# Remodelling a nanobody's interface with arsenate reductase

The target was arsenate reductase, an enzyme that converts arsenate to arsenite.

Target sequence: MITIYQYPKCSTCQRAMTELKQLVSDFEVIDVKANPPKAQDLKHWMETSGYTIKNFFNTSGNSYRDLGLKDKIDHLSLDEAAELLATDGMLIKRPILIKDGNVLQVGYRKPYQDLNLS

Starting nanobody: EVQLVESGGRLVRTGGSLRLSCAASGLTSRNVLLSWFRQAPGKEREVVADIIVRPGITWHADFVKGRFTISRDNAKNTVYLQMNSLKPEDTAVYYCARSEYEDGEDVYHWGQGTQVTVSS

Computed backbone of the complex, before any changes:
Amino acid sequence: MITIYQYPKCSTCQRAMTELKQLVSDFEVIDVKANPPKAQDLKHWMETSGYTIKNFFNTSGNSYRDLGLKDKIDHLSLDEAAELLATDGMLIKRPILIKDGNVLQVGYRKPYQDLNLS
Amino acid sequence: EVQLVESGGRLVRTGGSLRLSCAASGLTSRNVLLSWFRQAPGKEREVVADIIVRPGITWHADFVKGRFTISRDNAKNTVYLQMNSLKPEDTAVYYCARSEYEDGEDVYHWGQGTQVTVSS
């Protein structure tokens, strides 16, 4: 089961969605602002994905800046980061591509055609 | 519009305790960073402590660690500064502030301040 966490107004997410539709006929789309992931899922993703805690944060966003996270991010525990990200979907780096509950990619770093979607 | 109102400042003796309150109104359900600053006469404002309200991630300046504690009330939009073992050098106007990042700079929205005076 393929799931994409995205924000509809984000141009990067729009490009990712366009590519994903060409590659996969059936997938779930979640608006990260309207339905942020639960802290438990975020914790699992950060623990298992090989990405850093900071990689899961939208560091260029106003929510991140408003909370002063630049000075705090390197000191957050995994539990604190997961709980914090769950409070505001605009804090979360997007898109996030999930296959069978596991992260394939955080952000739109490389084309989805280069990932194992089958 | 966010409004911040400090209260609880008064005259106390050295070694005493005092609890400051910051009532925040106009906050939505979104998360915020709230800070306590202080300004002694003739000095610049300095940050004392802050809190990311959800889930309650706190920070304290080294010069107050072990003496001051920032906290929040989940039932009220109120942040507290518990001040113990007060010293004359803690005499200052204490401000509650909400930080906001704009155009590469921190921008603070300030309350009116509350005077704390610690006598010998």
């Amino acid at each position: 089961m393929i799931t994409i966490y995205q924000y509809p107004k984000c141009s990067t997410c729009q490009r990712a969605m366009t590519e994903l539709k060409q590659l996969v006929s059936d997938f779930e789309v979640i608006d990260v602002k309207a339905n942020p992931p639960k802290a438990q899922d975020l914790k699992h993703w950060m623990e298992t994905s090989g990405y850093t805690i900071k990689n899961f944060f939208n560091t260029s966003g106003n929510s991140y800046r408003d909370l002063g996270l630049k000075d705090k991010i390197d000191h957050l525990s995994l539990d604190e980061a997961a709980e914090l990200l769950a409070t505001d979907g605009m804090l979360i780096k997007r898109p996030i591509l999930i296959k069978d509950g596991n992260v394939l990619q955080v952000g739109y770093r490389k084309p989805y055609q280069d990932l194992n979607l089958s | 519009e966010v409004q911040l109102v400090e209260s609880g400042g008064r005259l106390v003796r050295t070694g005493g305790s005092l609890r400051l309150s910051c009532a925040a109104s106009g906050l939505t359900s979104r998360n915020v960073l709230l800070s306590w600053f202080r300004q002694a006469p003739g000095k610049e404002r300095e940050v004392v402590a802050d809190i990311i309200v959800r889930p309650g991630i706190t920070w304290h300046a080294d010069f107050v660690k072990g003496r001051f504690t920032i906290s929040r009330d989940n039932a009220k939009n109120t942040v507290y500064l518990q001040m113990n073992s007060l010293k004359p050098e803690d005499t200052a106007v204490y401000y509650c502030a909400r930080s906001e990042y704009e155009d590469g700079e921190d921008v603070y929205h300030w309350g009116q301040g509350t005077q704390v005076t610690v006598s010998s």

The site was largely helical, with target Leu67, Leu69, Leu76 and Leu84 set among charged residues, including Arg65, Asp66 and Lys72. Numbering is sequential along each chain and follows no antibody scheme.

All structures and outcomes were computed rather than measured. Each trial altered the binding loops (CDRs) of the current lead, initially the starting nanobody, and replacements were carried forward only where stated.

## Trial 1: Leu33→Ile/Tyr101→Glu

Leu33 in CDR1 rested against target Leu67, while Tyr101 in CDR3 lay against target Arg65 and hydrogen-bonded through its backbone to Asp66. Predicted binding was greatly reduced. No reliable pose emerged, though glutamate may have been unwelcome near the acidic Asp66.

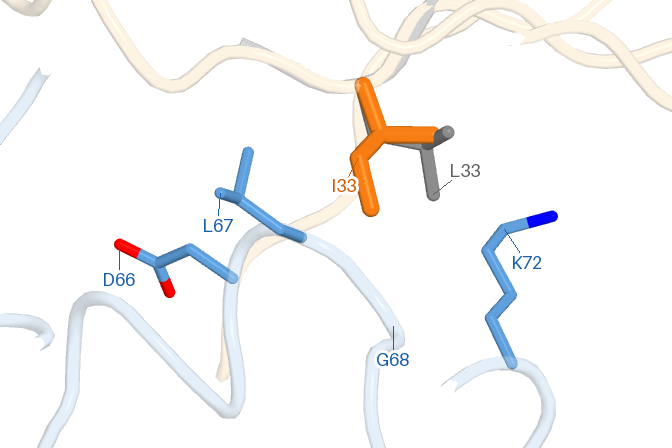
Leu33→Ile overlaid on the earlier pose near target Leu67 and Lys72, with the old side chain gray, the new one orange and target residues blue. Each close-up shows one of several predicted models, with close polar atoms joined by dashes; only those that persist from model to model count as bonds in the text.

## Trial 2: Trp59→Phe/Tyr101→Gly

Trp59 in CDR2 grazed target Lys72, and Tyr101 contacted target Arg65 and Asp66. The variant ranked worse and could not be placed confidently. Both replacements removed surface area, and glycine may have loosened CDR3.

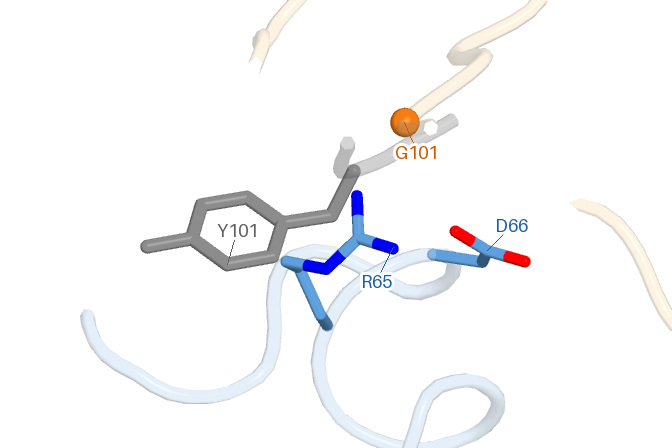
Tyr101→Gly beside target Arg65 and Asp66.

## Trial 3: Pro55→Gln/Trp59→Gln

In CDR2, Pro55 sat against target Glu83 and Leu84, and Trp59 brushed Lys72. This pair ranked far worse. Its pose was uncertain, but exchanging rings for flexible polar chains plausibly cost hydrophobic packing.

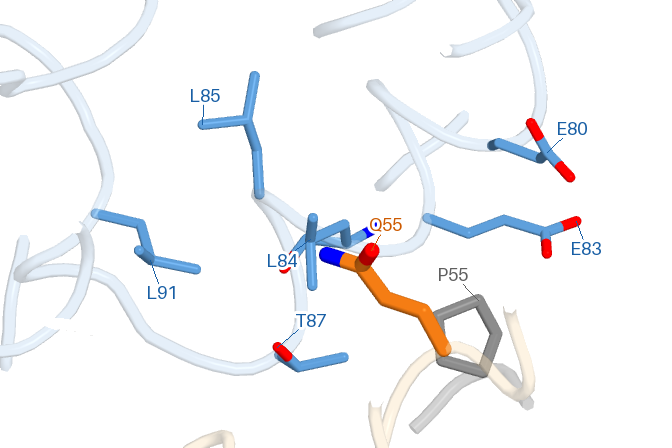
Pro55→Gln overlaid on the earlier pose near target Glu83 and Leu84.

## Trial 4: Leu33→Val/Ile57→Trp

Leu33 touched target Leu67, and Ile57 in CDR2 met target Leu76 and Glu80. Predicted binding was sharply reduced, with no dependable pose. Valine may have fitted less well, or tryptophan may have been too bulky.

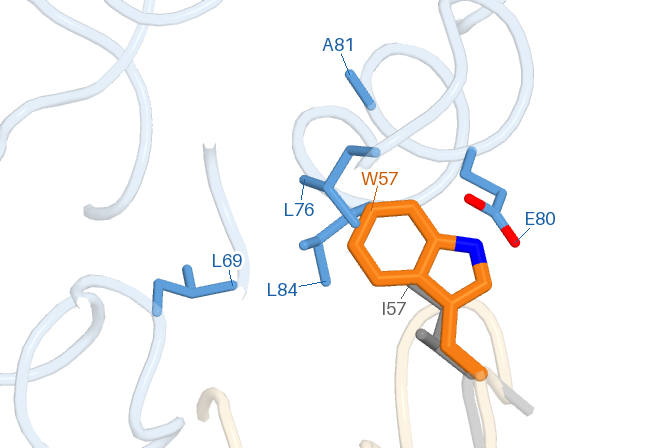
Ile57→Trp overlaid on the earlier pose near target Leu76, Glu80 and Leu84.

## Trial 5: Val32→Trp/Tyr101→Trp

Val32 in CDR1 scarcely reached target Leu67, while Tyr101 engaged target Arg65 and Asp66. The design ranked far worse. Two large indole rings might have crowded the loops, but no trustworthy pose was available to check.

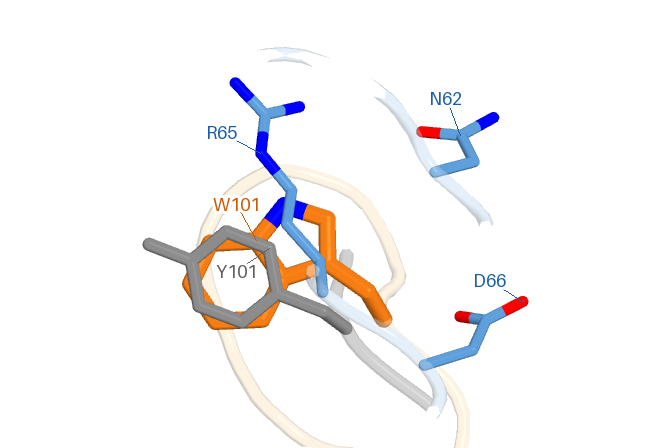
Tyr101→Trp beside target Asn62, Arg65 and Asp66.

## Trial 6: Val32→Tyr/Glu100→Arg

Val32 skimmed target Leu67, and Glu100 in CDR3 skimmed target Asp66. Predicted binding was greatly improved, and this variant became the current lead.

Both new residues still made only marginal contact, so the contacts did not explain the gain. A positive charge in place of a negative one near target Asp66 could have helped, since charges interact at a distance, but neither replacement was tested alone.

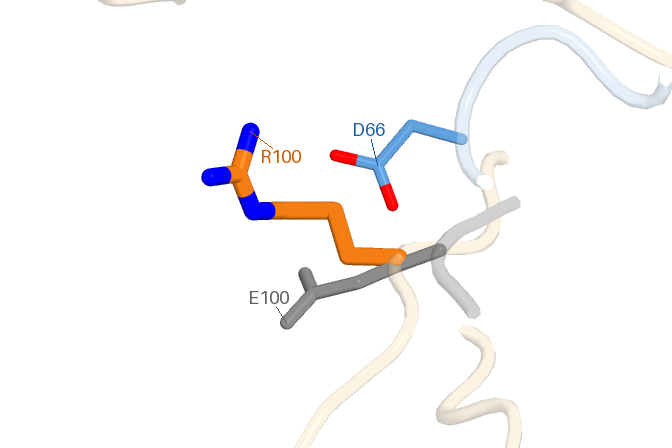
Glu100→Arg beside target Asp66.

## Trial 7: Glu102→Arg/Asp106→Asn

Neither of these acidic CDR3 residues had a lasting target contact. The variant ranked better, and both replacements were kept.

Arg102 lay against target Asp71 and hydrogen-bonded to its backbone, despite the like charge of nearby Lys72. Asn106 made no steady contact. Elsewhere, binder Arg100 settled against target Arg65 and Asp66, and binder Tyr108 hydrogen-bonded to that aspartate. Binder Tyr101 lost its earlier contacts, and binder Asn31 lost a hydrogen bond to target Thr87. A less acidic CDR3 probably suited the two target aspartates.

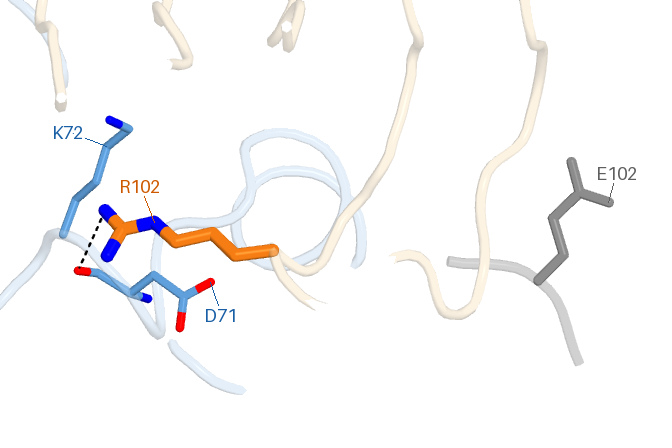
Glu102→Arg near target Asp71 and Lys72, with the old binder overlaid on the new pose.

## Trial 8: Leu33→Val/Arg102→Glu

Leu33 contacted target Leu67, and Arg102 held target Asp71. Predicted binding was much reduced. Val33 still reached its partner, but Glu102 had none, and binder Arg100 and Tyr108 lost their salt bridge and hydrogen bond to target Asp66. Although binder Tyr101 regained its original contacts, the restored negative charge may have unsettled CDR3.

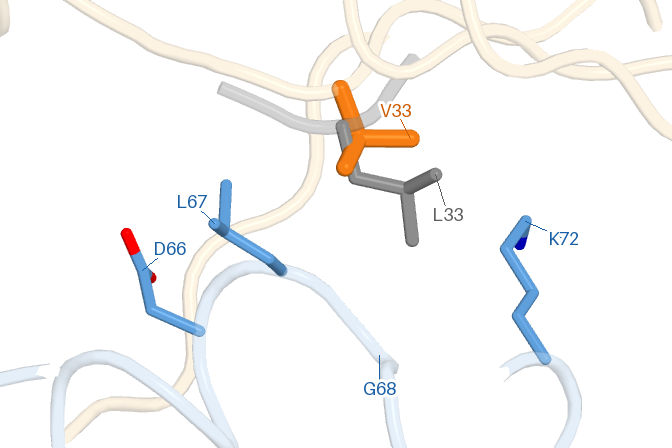
Leu33→Val beside target Leu67 and Lys72.

## Trial 9: Asp50→Gln/Arg100→Leu

Asp50 in CDR2 formed a salt bridge with target Lys72, as Arg100 did with target Asp66. The result ranked far worse. Gln50 hydrogen-bonded to the lysine and Leu100 touched the aspartate, but neutral contacts were probably poor substitutes for charge pairs, even with binder Arg102 now bridging to Asp66.

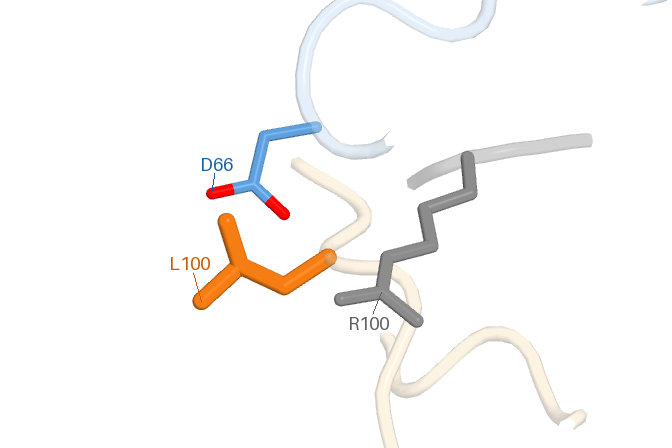
Arg100→Leu near target Asp66, with the old binder overlaid on the new pose.

## Trial 10: Ile52→Pro/Tyr101→Phe

Ile52 in CDR2 nestled among target Leu67, Leu69 and Lys72, while Tyr101 now only grazed target Lys70 and Asp71. Predicted binding was strongly reduced, and the pose was unresolved. Proline may have distorted CDR2 while removing a well-placed hydrophobic side chain.

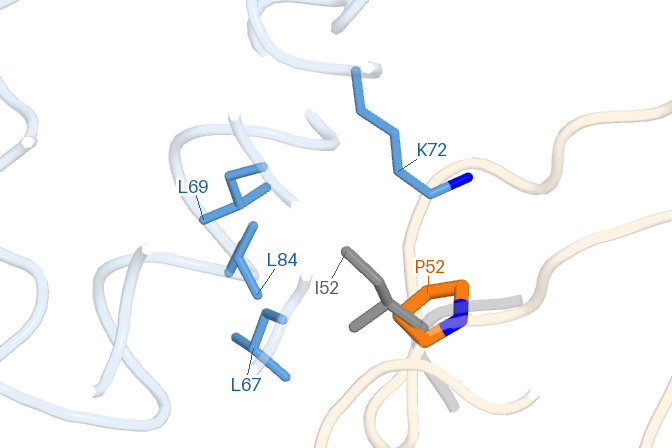
Ile52→Pro overlaid on the earlier pose near target Leu67, Leu69 and Lys72.

## Trial 11: Asp50→Ile/Tyr108→Phe

Asp50 paired with target Lys72, and Tyr108 in CDR3 hydrogen-bonded to target Asp66. This variant ranked far worse, without a convincing pose. Losing the carboxylate and the hydroxyl presumably deprived both target charges of polar partners.

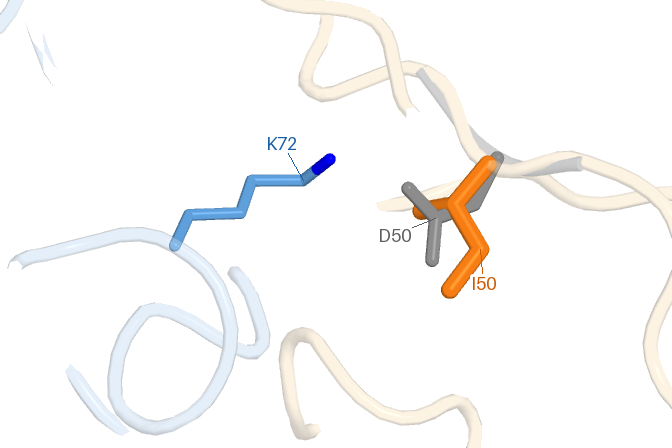
Asp50→Ile overlaid on the earlier pose near target Lys72.

## Trial 12: Asn31→Ile/Arg54→Gly

Asn31 in CDR1 and Arg54 in CDR2 lightly touched target Leu84 and Thr87, with Asn31 also brushing Leu67. Predicted binding was greatly reduced. Ile31 packed against target Leu67 and Thr87, and Gly54 grazed Glu83. However, binder Arg100 left target Arg65 and binder Tyr108 lost its hydrogen bond, so the local gain may have come at CDR3's expense.

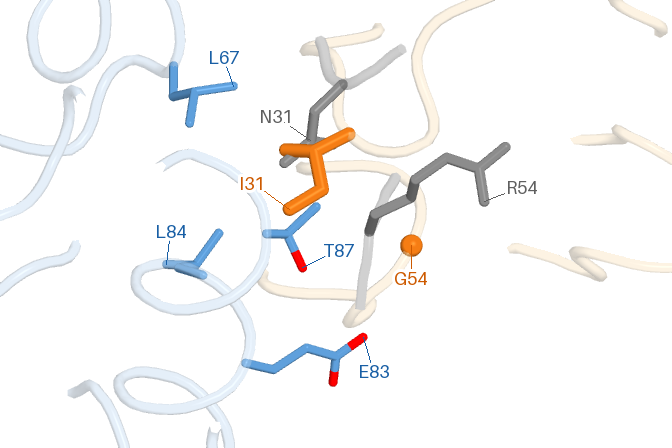
Asn31→Ile/Arg54→Gly beside target Leu67, Glu83, Leu84 and Thr87.

## Trial 13: Asn31→Trp/Tyr108→Arg

Asn31 made only glancing contacts, whereas Tyr108 hydrogen-bonded to target Asp66. The pair ranked far worse. Neither new side chain engaged the target steadily, and extra CDR2 packing apparently could not compensate.

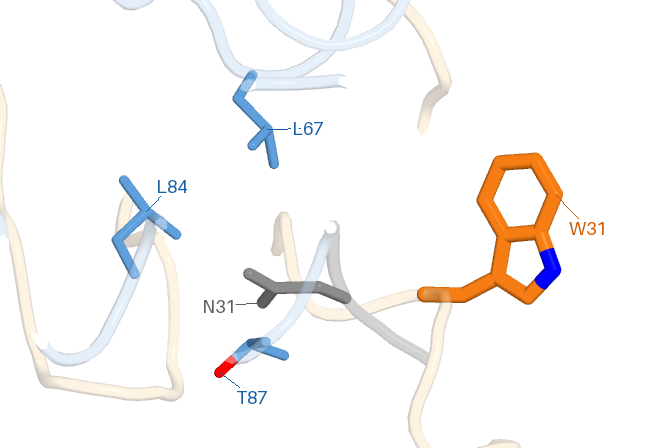
Asn31→Trp beside target Leu67, Leu84 and Thr87.

## Trial 14: Arg100→Asp/Arg102→Glu

Arg100 contacted target Arg65 and Asp66, and Arg102 contacted target Asp71. Predicted binding was sharply reduced. Asp100 hardly reached the target, Glu102 disengaged, and binder Tyr108 lost its hydrogen bond. Repulsion from the target aspartates was a likely cause, consistent with trials 6 to 8.

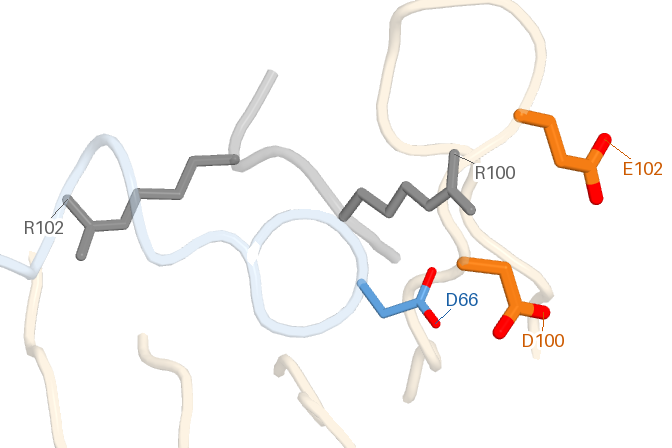
Arg100→Asp/Arg102→Glu near target Asp66, with the old binder overlaid on the new pose.

## Trial 15: Arg54→Leu/Ser99→Tyr

Arg54 skimmed target Leu84 and Thr87, and Ser99 in CDR3 just reached target Asp66. Predicted binding was improved, and both replacements joined the current lead.

Leu54 remained peripheral, but Tyr99 spread across target Asp66, Leu67 and Gly68. Binder Asn31, Leu33 and Asp50 gained packing, while Ile52 and Arg100 lost some. The broad aromatic ring plausibly covered surface that serine could not, although its contribution was not isolated.

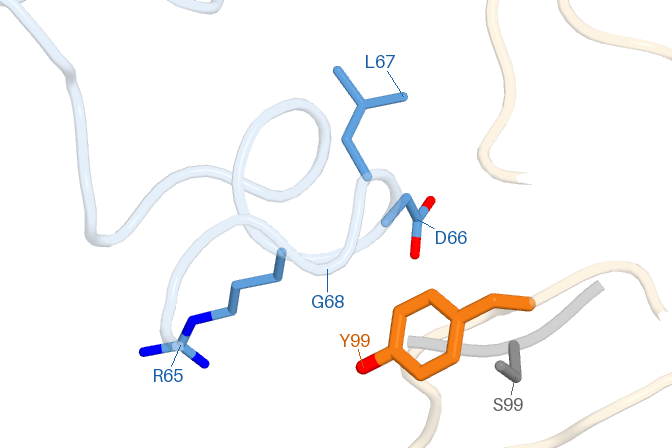
Ser99→Tyr beside target Asp66, Leu67 and Gly68.

## Trial 16: Leu54→Ile/Pro55→Val

Leu54 brushed target Leu84 and Thr87, and Pro55 rested on target Glu83 and Leu84. The variant ranked far worse. Ile54 had no stable contact, and Val55 retained only Leu84. Proline's constrained backbone may have been important for shaping this loop.

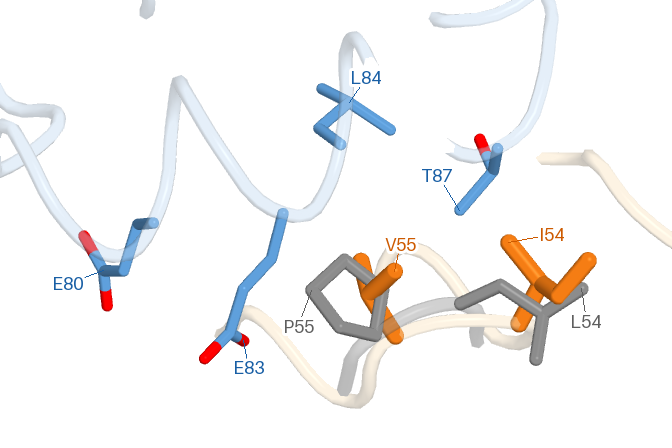
Leu54→Ile/Pro55→Val beside target Glu83, Leu84 and Thr87.

## The final design

The best design came from trial 15. It carried Val32→Tyr/Arg54→Leu/Ser99→Tyr/Glu100→Arg/Glu102→Arg/Asp106→Asn and ranked far better than the start, with a confidently predicted interface.

Final sequence: EVQLVESGGRLVRTGGSLRLSCAASGLTSRNYLLSWFRQAPGKEREVVADIIVLPGITWHADFVKGRFTISRDNAKNTVYLQMNSLKPEDTAVYYCARYRYRDGENVYHWGQGTQVTVSS

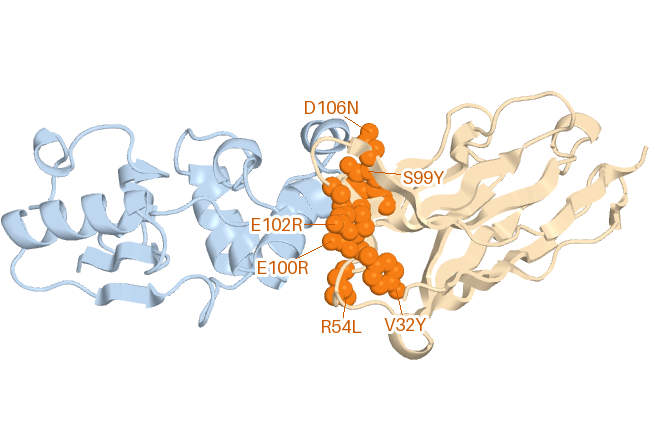
The final complex, with the target pale blue, the binder pale orange and side chains that differ from the start as orange spheres.

## What this target wants from a binder

The predictions favored hydrophobic side chains over the target's leucines: binder Leu33 and Ile52 on Leu67, binder Pro55 and Ile57 on Leu84, and binder Trp59 on Leu76. Two salt bridges accompanied this packing, joining binder Asp50 to target Lys72 and binder Arg100 to target Asp66.

In CDR3, they favored arginines at 100 and 102, an aromatic ring at 99, and the original tyrosines at 101 and 108. In the final model, Tyr101 again contacted target Arg65 and Asp66.

They disfavored designs with acids at binder positions 100 or 102, neutralized salt bridges, hydrophobic replacements for Asn31, or reshaped side chains at 33, 52, 55, 57 and 59. Because every trial paired two replacements, these preferences for single positions remain inferences.